Interviewer: A lone histidine stands among the alanines and leucines of a mostly helical site on our target, a DUF4164 family protein from unclassified Acidobacteriota.

The target sequence is: MDESTTPTVEMSLAALSEAVGRASQDLSAVRSTLDLARADIAARNTSLGRDVVREAERAIDHLRRADEALRDVLKDLATRD

The starting 72-residue minibinder is: SDPLEAFVARLAAAQENIEKLMGSVERFMDFLDDDDDDDDDPYDDEAEFFADVLDNLDDAADRFKDITRRLS

A model of the two together, with the target as the first chain:
Amino acid sequence: MDESTTPTVEMSLAALSEAVGRASQDLSAVRSTLDLARADIAARNTSLGRDVVREAERAIDHLRRADEALRDVLKDLATRD
Amino acid sequence: SDPLEAFVARLAAAQENIEKLMGSVERFMDFLDDDDDDDDDPYDDEAEFFADVLDNLDDAADRFKDITRRLS
Repeated sequence: MDESTTPTVEMSLAALSEAVGRASQDLSAVRSTLDLARADIAARNTSLGRDVVREAERAIDHLRRADEALRDVLKDLATRD
Repeated sequence: SDPLEAFVARLAAAQENIEKLMGSVERFMDFLDDDDDDDDDPYDDEAEFFADVLDNLDDAADRFKDITRRLS
């Protein structure tokens, strides 16, 4: 009788999994657009262009590591009871 | 007007979505920590992973914000 509107573990896990999926799509989009924009960024200013590309790649790496960590945790939780 | 503008637009969108994701992670951590206290530290390893995730997401969002300013 106690069907509540309170989220369950399965509902909360599904919501987090959906958010991880969005982050993965963002990672792909940022990577793809950086690859396309790389020459334009470099041409804008020699010193600024190299710094921006490097910083963008570091930010992408941080996002990739976060995505991997989230996927690992979700996999671990899904295999637990 | 082209690849550069698309990149900047994607950075801005990603920054907003990263902040939303950080909120979702924090909400999920609170859910795990709050509702079930049969265990003292059942998610200690997961808490470390989530903290690392939040740190990387925050750093990425900050970098995206800085890059957007420098390119705009």

What kind of evidence are we discussing?

Designer: Every structure and binding effect here is inferred by computation, not measured. Each step is compared with the baseline, the best design so far. Residues belong to the binder unless I assign them to the target.

Interviewer: Could you estimate whether D36P with N56E strengthens, weakens or preserves binding?

Designer: Strengthens, by this estimate, and both changes enter the baseline. On helix 2, E56 keeps the hydrogen bond to target H62 but gives up packing against target A66. Loop position 36 has no lasting target contact before or after. Proline may stiffen the loop, but the contacts don't explain the gain.

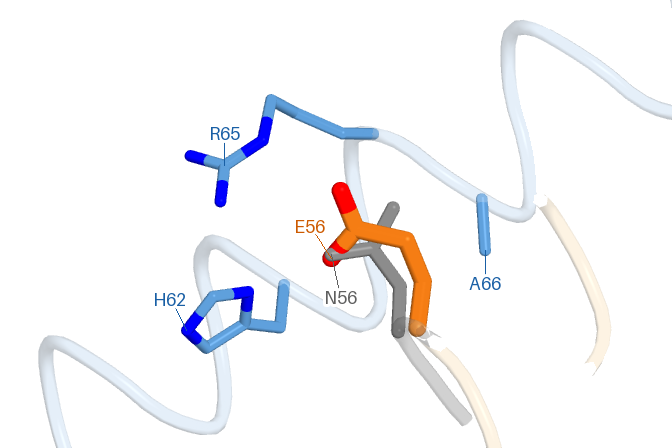
N56E is shown with target H62, R65 and A66, with the old side chain gray, the new one orange and target residues blue. Only one of the repeated predictions is pictured each time, with dashes for its possible hydrogen bonds; a bond that most other predictions lack is treated as absent in the text.

Interviewer: What do F7Y and L21Y do to binding?

Designer: They greatly weaken predicted binding. On helix 1, F7 lies against target V30, T33 and L34, and L21 against target A19 and V20. Tyrosine's hydroxyl may suit these largely nonpolar patches poorly, but the variant cannot be placed reliably.

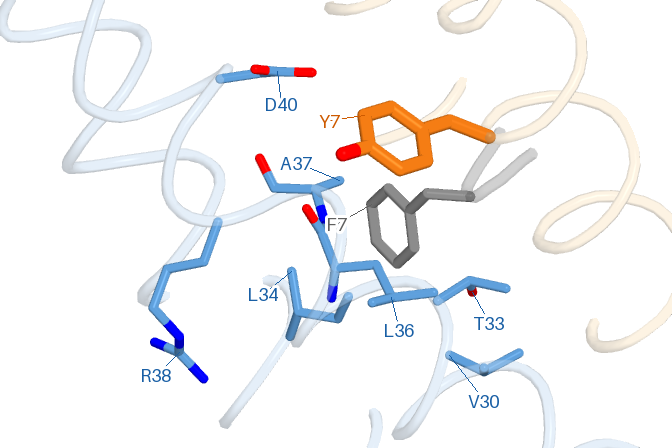
F7Y is shown near target V30, T33 and L34, with the variant laid onto the earlier design's pose.

Interviewer: Evaluate E56Q: better binder, worse binder, or equivalent?

Designer: A worse binder, as modelled. Glutamine could in principle keep the hydrogen bond to target H62, but no trustworthy arrangement emerges. Since it resembles glutamate in size, I infer that negative charge helps here, near target R65.

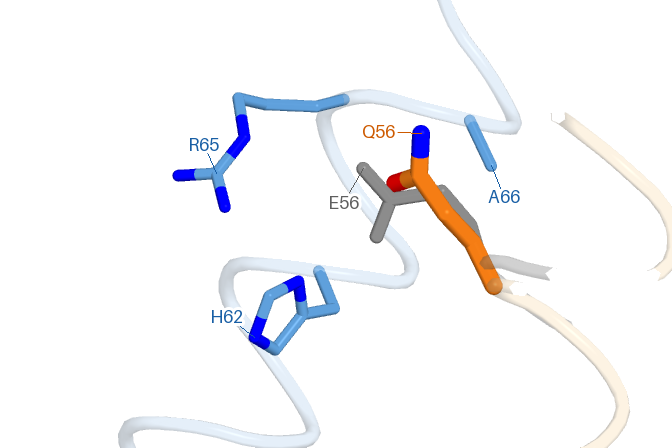
E56Q is shown with target H62, R65 and A66.

Interviewer: How would you characterise the impact of F7M with F31T on the bound state?

Designer: The predicted bound state is strongly destabilised. Helix 1 loses the ring facing target V30, T33 and L34, and the ring at position 31 covering target P7, T8, V9 and S12. Smaller side chains may cover these patches poorly, though their placement is uncertain.

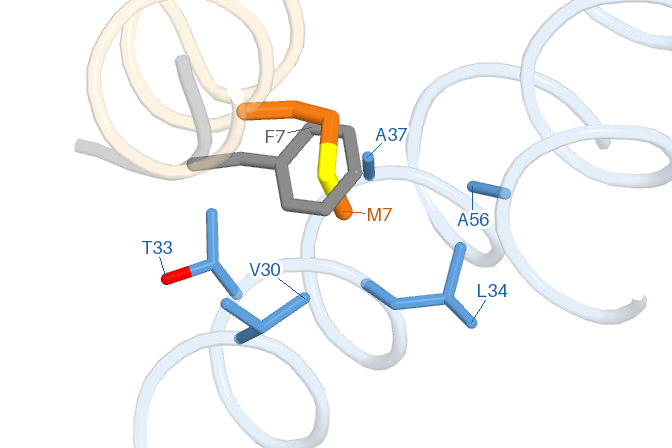
F7M is shown with target V30, T33 and L34.

Interviewer: Tell me whether the variant with F28L and R63H gains or loses affinity.

Designer: It loses predicted affinity. In the baseline, F28 rests against target S12, L13, L16 and L77, while R63 forms a salt bridge with target E55. Without a dependable model of the new complex, I can't divide the blame.

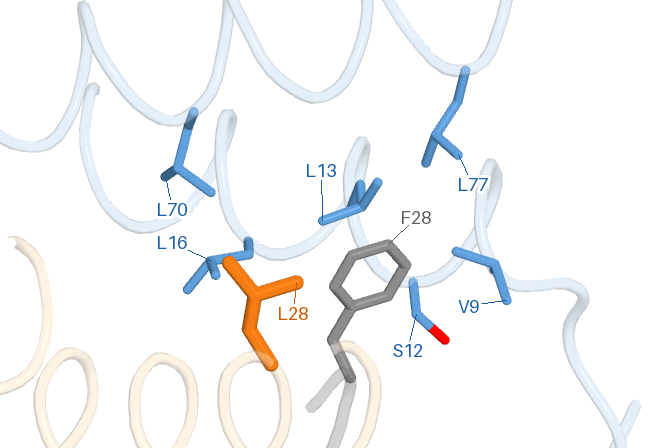
F28L is shown with target S12, L13, L16 and L77.

Interviewer: Classify binding after A14K, L21Y and I67W as increased, decreased, or unchanged.

Designer: Sharply decreased, in the prediction. A14 sits against target D26, L21 against target A19 and V20, and I67 against target A56. Every replacement is bulkier, so crowding is plausible, but how this variant would sit is unresolved.

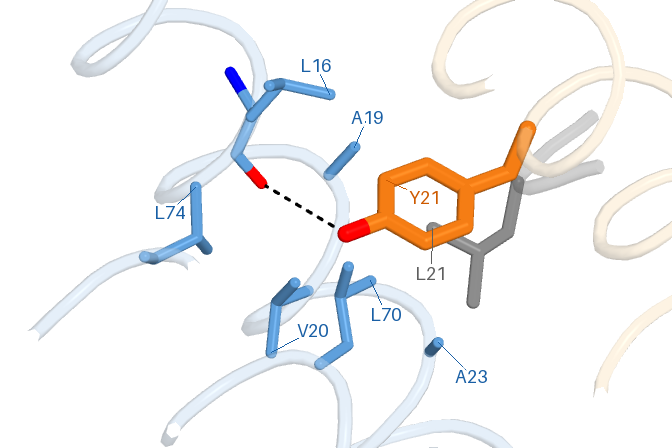
L21Y is shown with target A19, V20 and L70.

Interviewer: What is your best estimate for S24E, F50L and R63S: do they strengthen, weaken or preserve binding?

Designer: Strengthen, by this estimate, and all are kept. S24 only grazes target L16 and A19, whereas the longer E24 settles against that alanine. L50 retains contact with target V73 but not target L70, and S63 gives up the salt bridge to target E55. Elsewhere, Y43 meets target R80 and V53 meets target A66. The new packing may outweigh the losses.

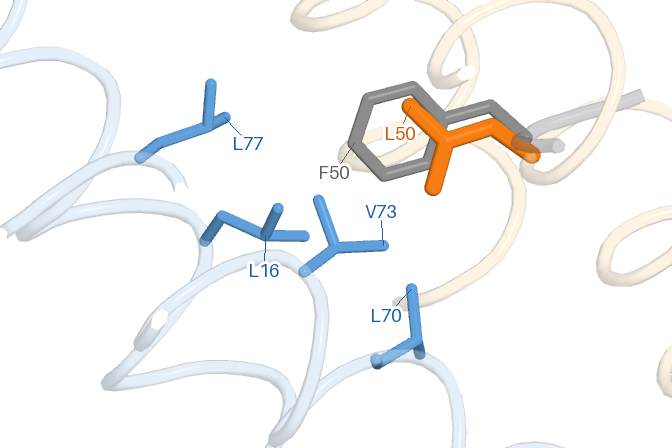
F50L is shown with target L16, L70, V73 and L77.

Interviewer: What does L11A do to binding?

Designer: It strengthens predicted binding and joins the baseline. Leucine here on helix 1 presses against target V30, which alanine merely brushes, while S63 now rests on target A59. Less bulk may let the helices seat more comfortably.

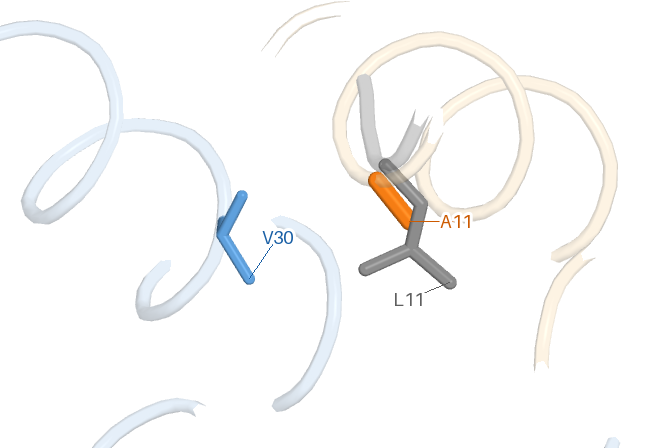
L11A is shown with target V30.

Interviewer: Evaluate R10A with Y43T: better, worse, or equivalent?

Designer: A better binder, as modelled, so both carry forward. A10 still meets target A29 and V30 but no longer target T33, and T43 loses tyrosine's contact with target L77. F31 leaves target S12, but F7 gains target A56 and I67 gains target V52. Trimming may again improve the fit, though neither change is isolated.

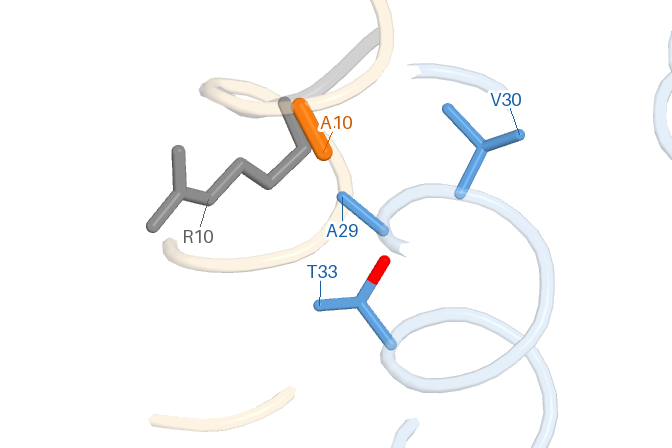
R10A is shown with target A29, V30 and T33.

Interviewer: How would you characterise the bound state after F28L, V53R, E56L and F64L?

Designer: Greatly destabilised, in the prediction. L28 loses target L13 and L16, and L64 loses target V30 and I60. R53 trades target A66 and L70 for target A69. L56 touches target H62 and R65 but cannot make glutamate's hydrogen bond and salt bridge to them. Both nonpolar and polar losses could contribute.

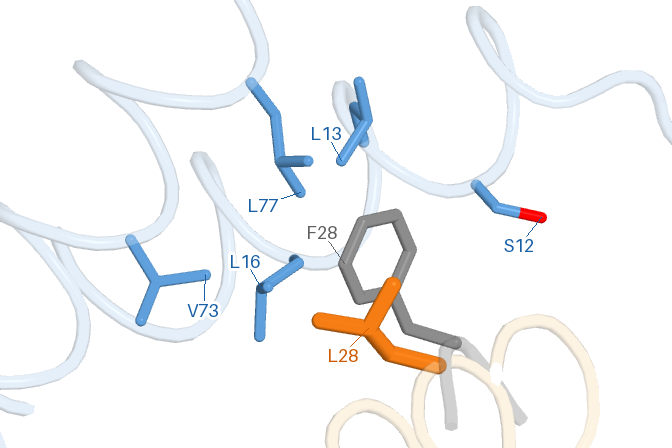
F28L is shown with target L13, L16 and L77.

Interviewer: Tell me whether the variant with E24I and L71F gains or loses affinity.

Designer: It loses much predicted affinity. I24 keeps target A15 and L16 but drops target A19. At the end of helix 2, L71 spans target I41 and V52, whereas F71 meets only the valine. L21 and F64 also lose contacts, suggesting a wider disturbance.

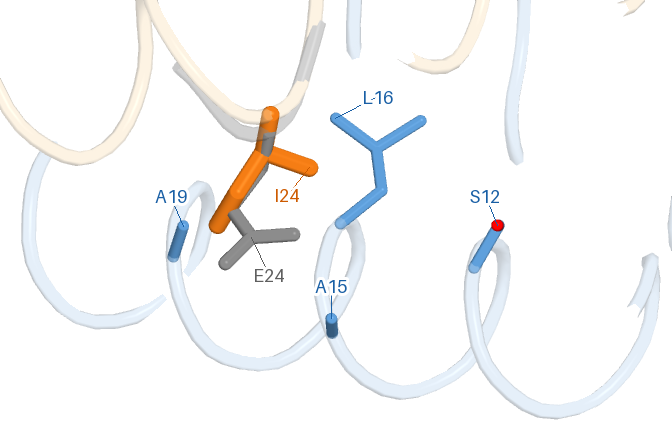
E24I is shown with target A15, L16 and A19.

Interviewer: Classify binding with F28L alone: increased, decreased, or unchanged.

Designer: Essentially unchanged, as computed, and the baseline keeps F28. Leucine holds target L77 while losing target L13 and L16, and E24 slips off target A19. This tolerance suggests that the earlier losses involving F28L owe more to its companion changes, although the baseline has shifted since its pairing with R63H.

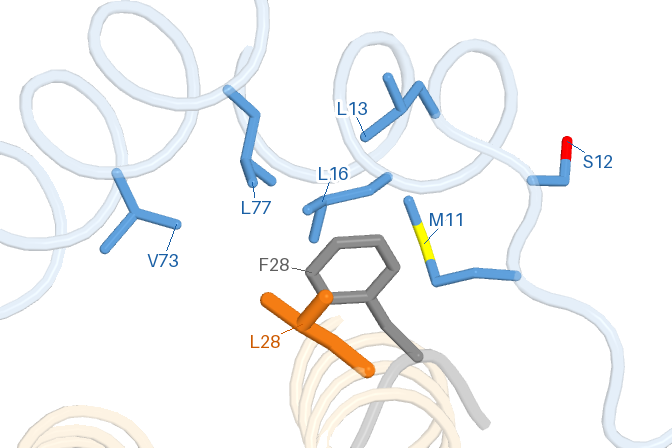
F28L is shown with target L13, L16, V73 and L77.

Interviewer: Could you estimate whether R27E, L57Y and L71Q strengthen, weaken or preserve binding?

Designer: Weaken, and greatly, by this estimate. E27 loses a faint contact with target S12. Y57 reaches beyond target A66 to target L63 and L70, and hydrogen bonds to target D67. But Q71 loses target I41 and only skims target V52, while L4, F7 and L21 shed contacts. Tyrosine may act as a wedge, or glutamine may be too polar for its patch.

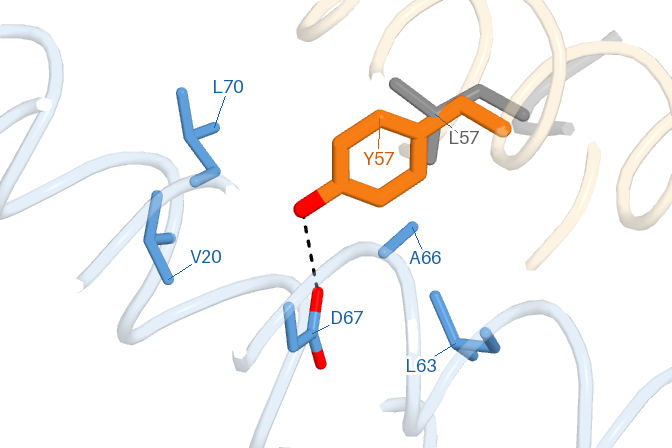
L57Y is shown with target L63, A66, D67 and L70.

Interviewer: What does L4I do to binding?

Designer: Nothing notable; predicted binding holds steady, and L4 stays. Both side chains lie against target I41 and R44 at the start of helix 1, and isoleucine adds target D40. Similar size and chemistry probably explain the tie.

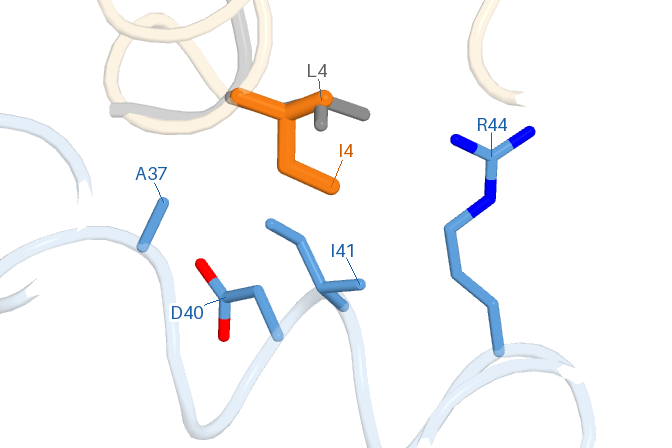
L4I is shown with target D40, I41 and R44.

Interviewer: Evaluate P3R: better binder, worse binder, or equivalent?

Designer: About equivalent, as modelled, so the baseline stands. Arginine retains proline's contacts with target L36 and A37 and adds a salt bridge to target D40, while F7 loses target A56. These may offset each other, or the bridge may be worth little in competition with water.

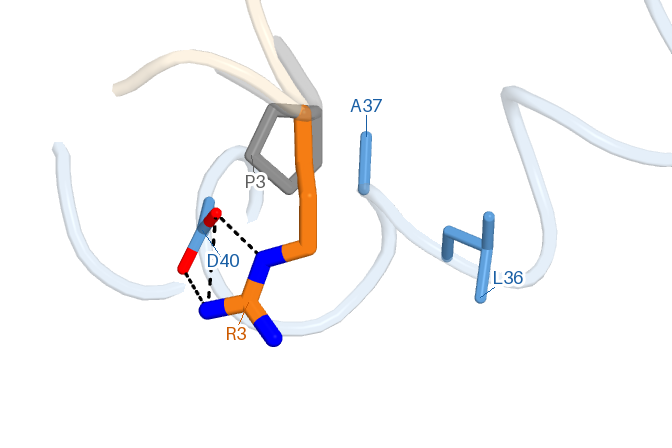
P3R is shown with target L36, A37 and D40.

Interviewer: How would you characterise the impact of F7L on the bound state?

Designer: The modelled bound state is severely destabilised. Leucine keeps target T33 and L34 but falls short of target I41 and A56, and P3, A10 and E24 lose contacts too. Alongside the tyrosine and methionine variants, this suggests a preference for a large, wholly nonpolar ring.

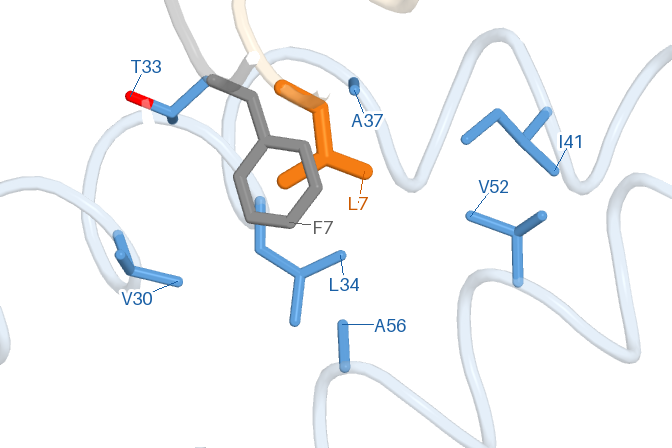
F7L is shown with target T33, L34, I41 and A56.

Interviewer: Tell me whether E24V with L71F gains or loses affinity.

Designer: It loses predicted affinity by a wide margin. V24 keeps target L16 and A19 but not target A15, and F71 again misses target I41. L71F is a suspect, but both times it accompanies a beta-branched residue at position 24, which helices tend to disfavor.

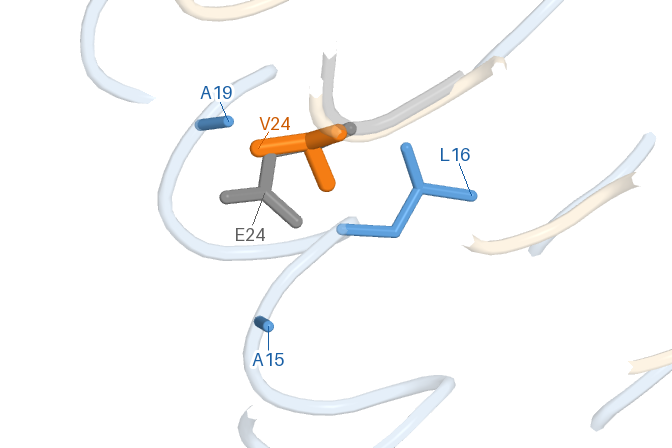
E24V is shown with target A15, L16 and A19.

Interviewer: Classify binding after P3R, E46I, D59A and I67V as increased, decreased, or unchanged.

Designer: Increased, in the prediction, and all are kept. R3 pairs with target D40, and I46 brushes target L77 and R80 where glutamate has no lasting contact. A59 and V67 preserve their predecessors' contacts, while A60 gains target H62. Since P3R alone is about neutral, the gain probably needs at least one of the others.

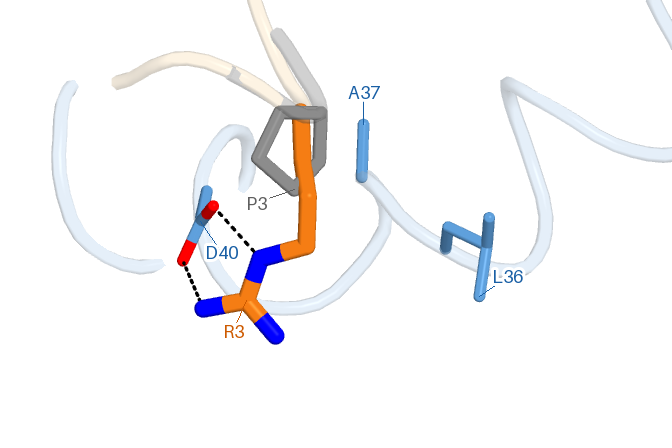
P3R is shown with target L36, A37 and D40.

Interviewer: Which design comes out best overall?

Designer: That one, predicted to be far better than the start. It carries P3R, R10A, L11A, S24E, D36P, Y43T, E46I, F50L, N56E, D59A, R63S and I67V.

Its sequence is: SDRLEAFVAAAAAAQENIEKLMGEVERFMDFLDDDPDDDDDPTDDIAEFLADVLDELDAAADSFKDVTRRLS

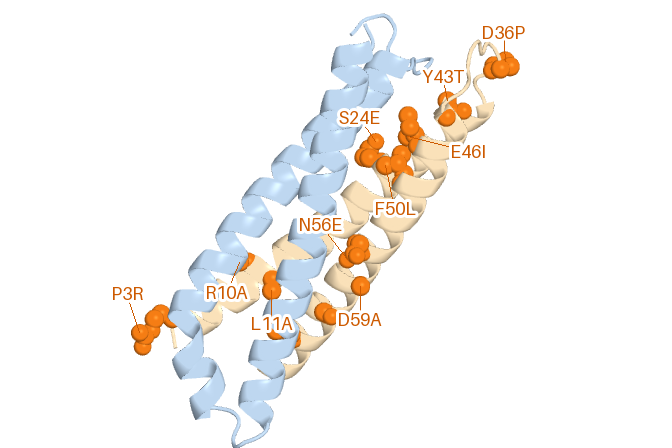
The whole final complex is shown with the target pale blue, the binder pale orange and side chains that differ from the start as orange spheres.

Interviewer: What does this target want from a binder?

Designer: The predictions favor a mostly nonpolar helical face with carefully placed bulk. The clearest preferences are phenylalanine at position 7, reaching target T33, L34, I41 and A56; alanine at 11, beside target V30; and glutamate at 56, engaging target H62 and R65.

Combined changes give less certain support to L21, E24, F31, V53, F64 and L71 along the interface, and to small side chains at 10 and 63. Position 4 tolerates isoleucine, and position 28 leucine.

The predictions argue against replacing F7 or neutralising E56 and, more tentatively, against tyrosine at 21 or 57 and aromatic or polar replacements for L71. They favor side chains that fit, since an added contact or salt bridge need not improve a design.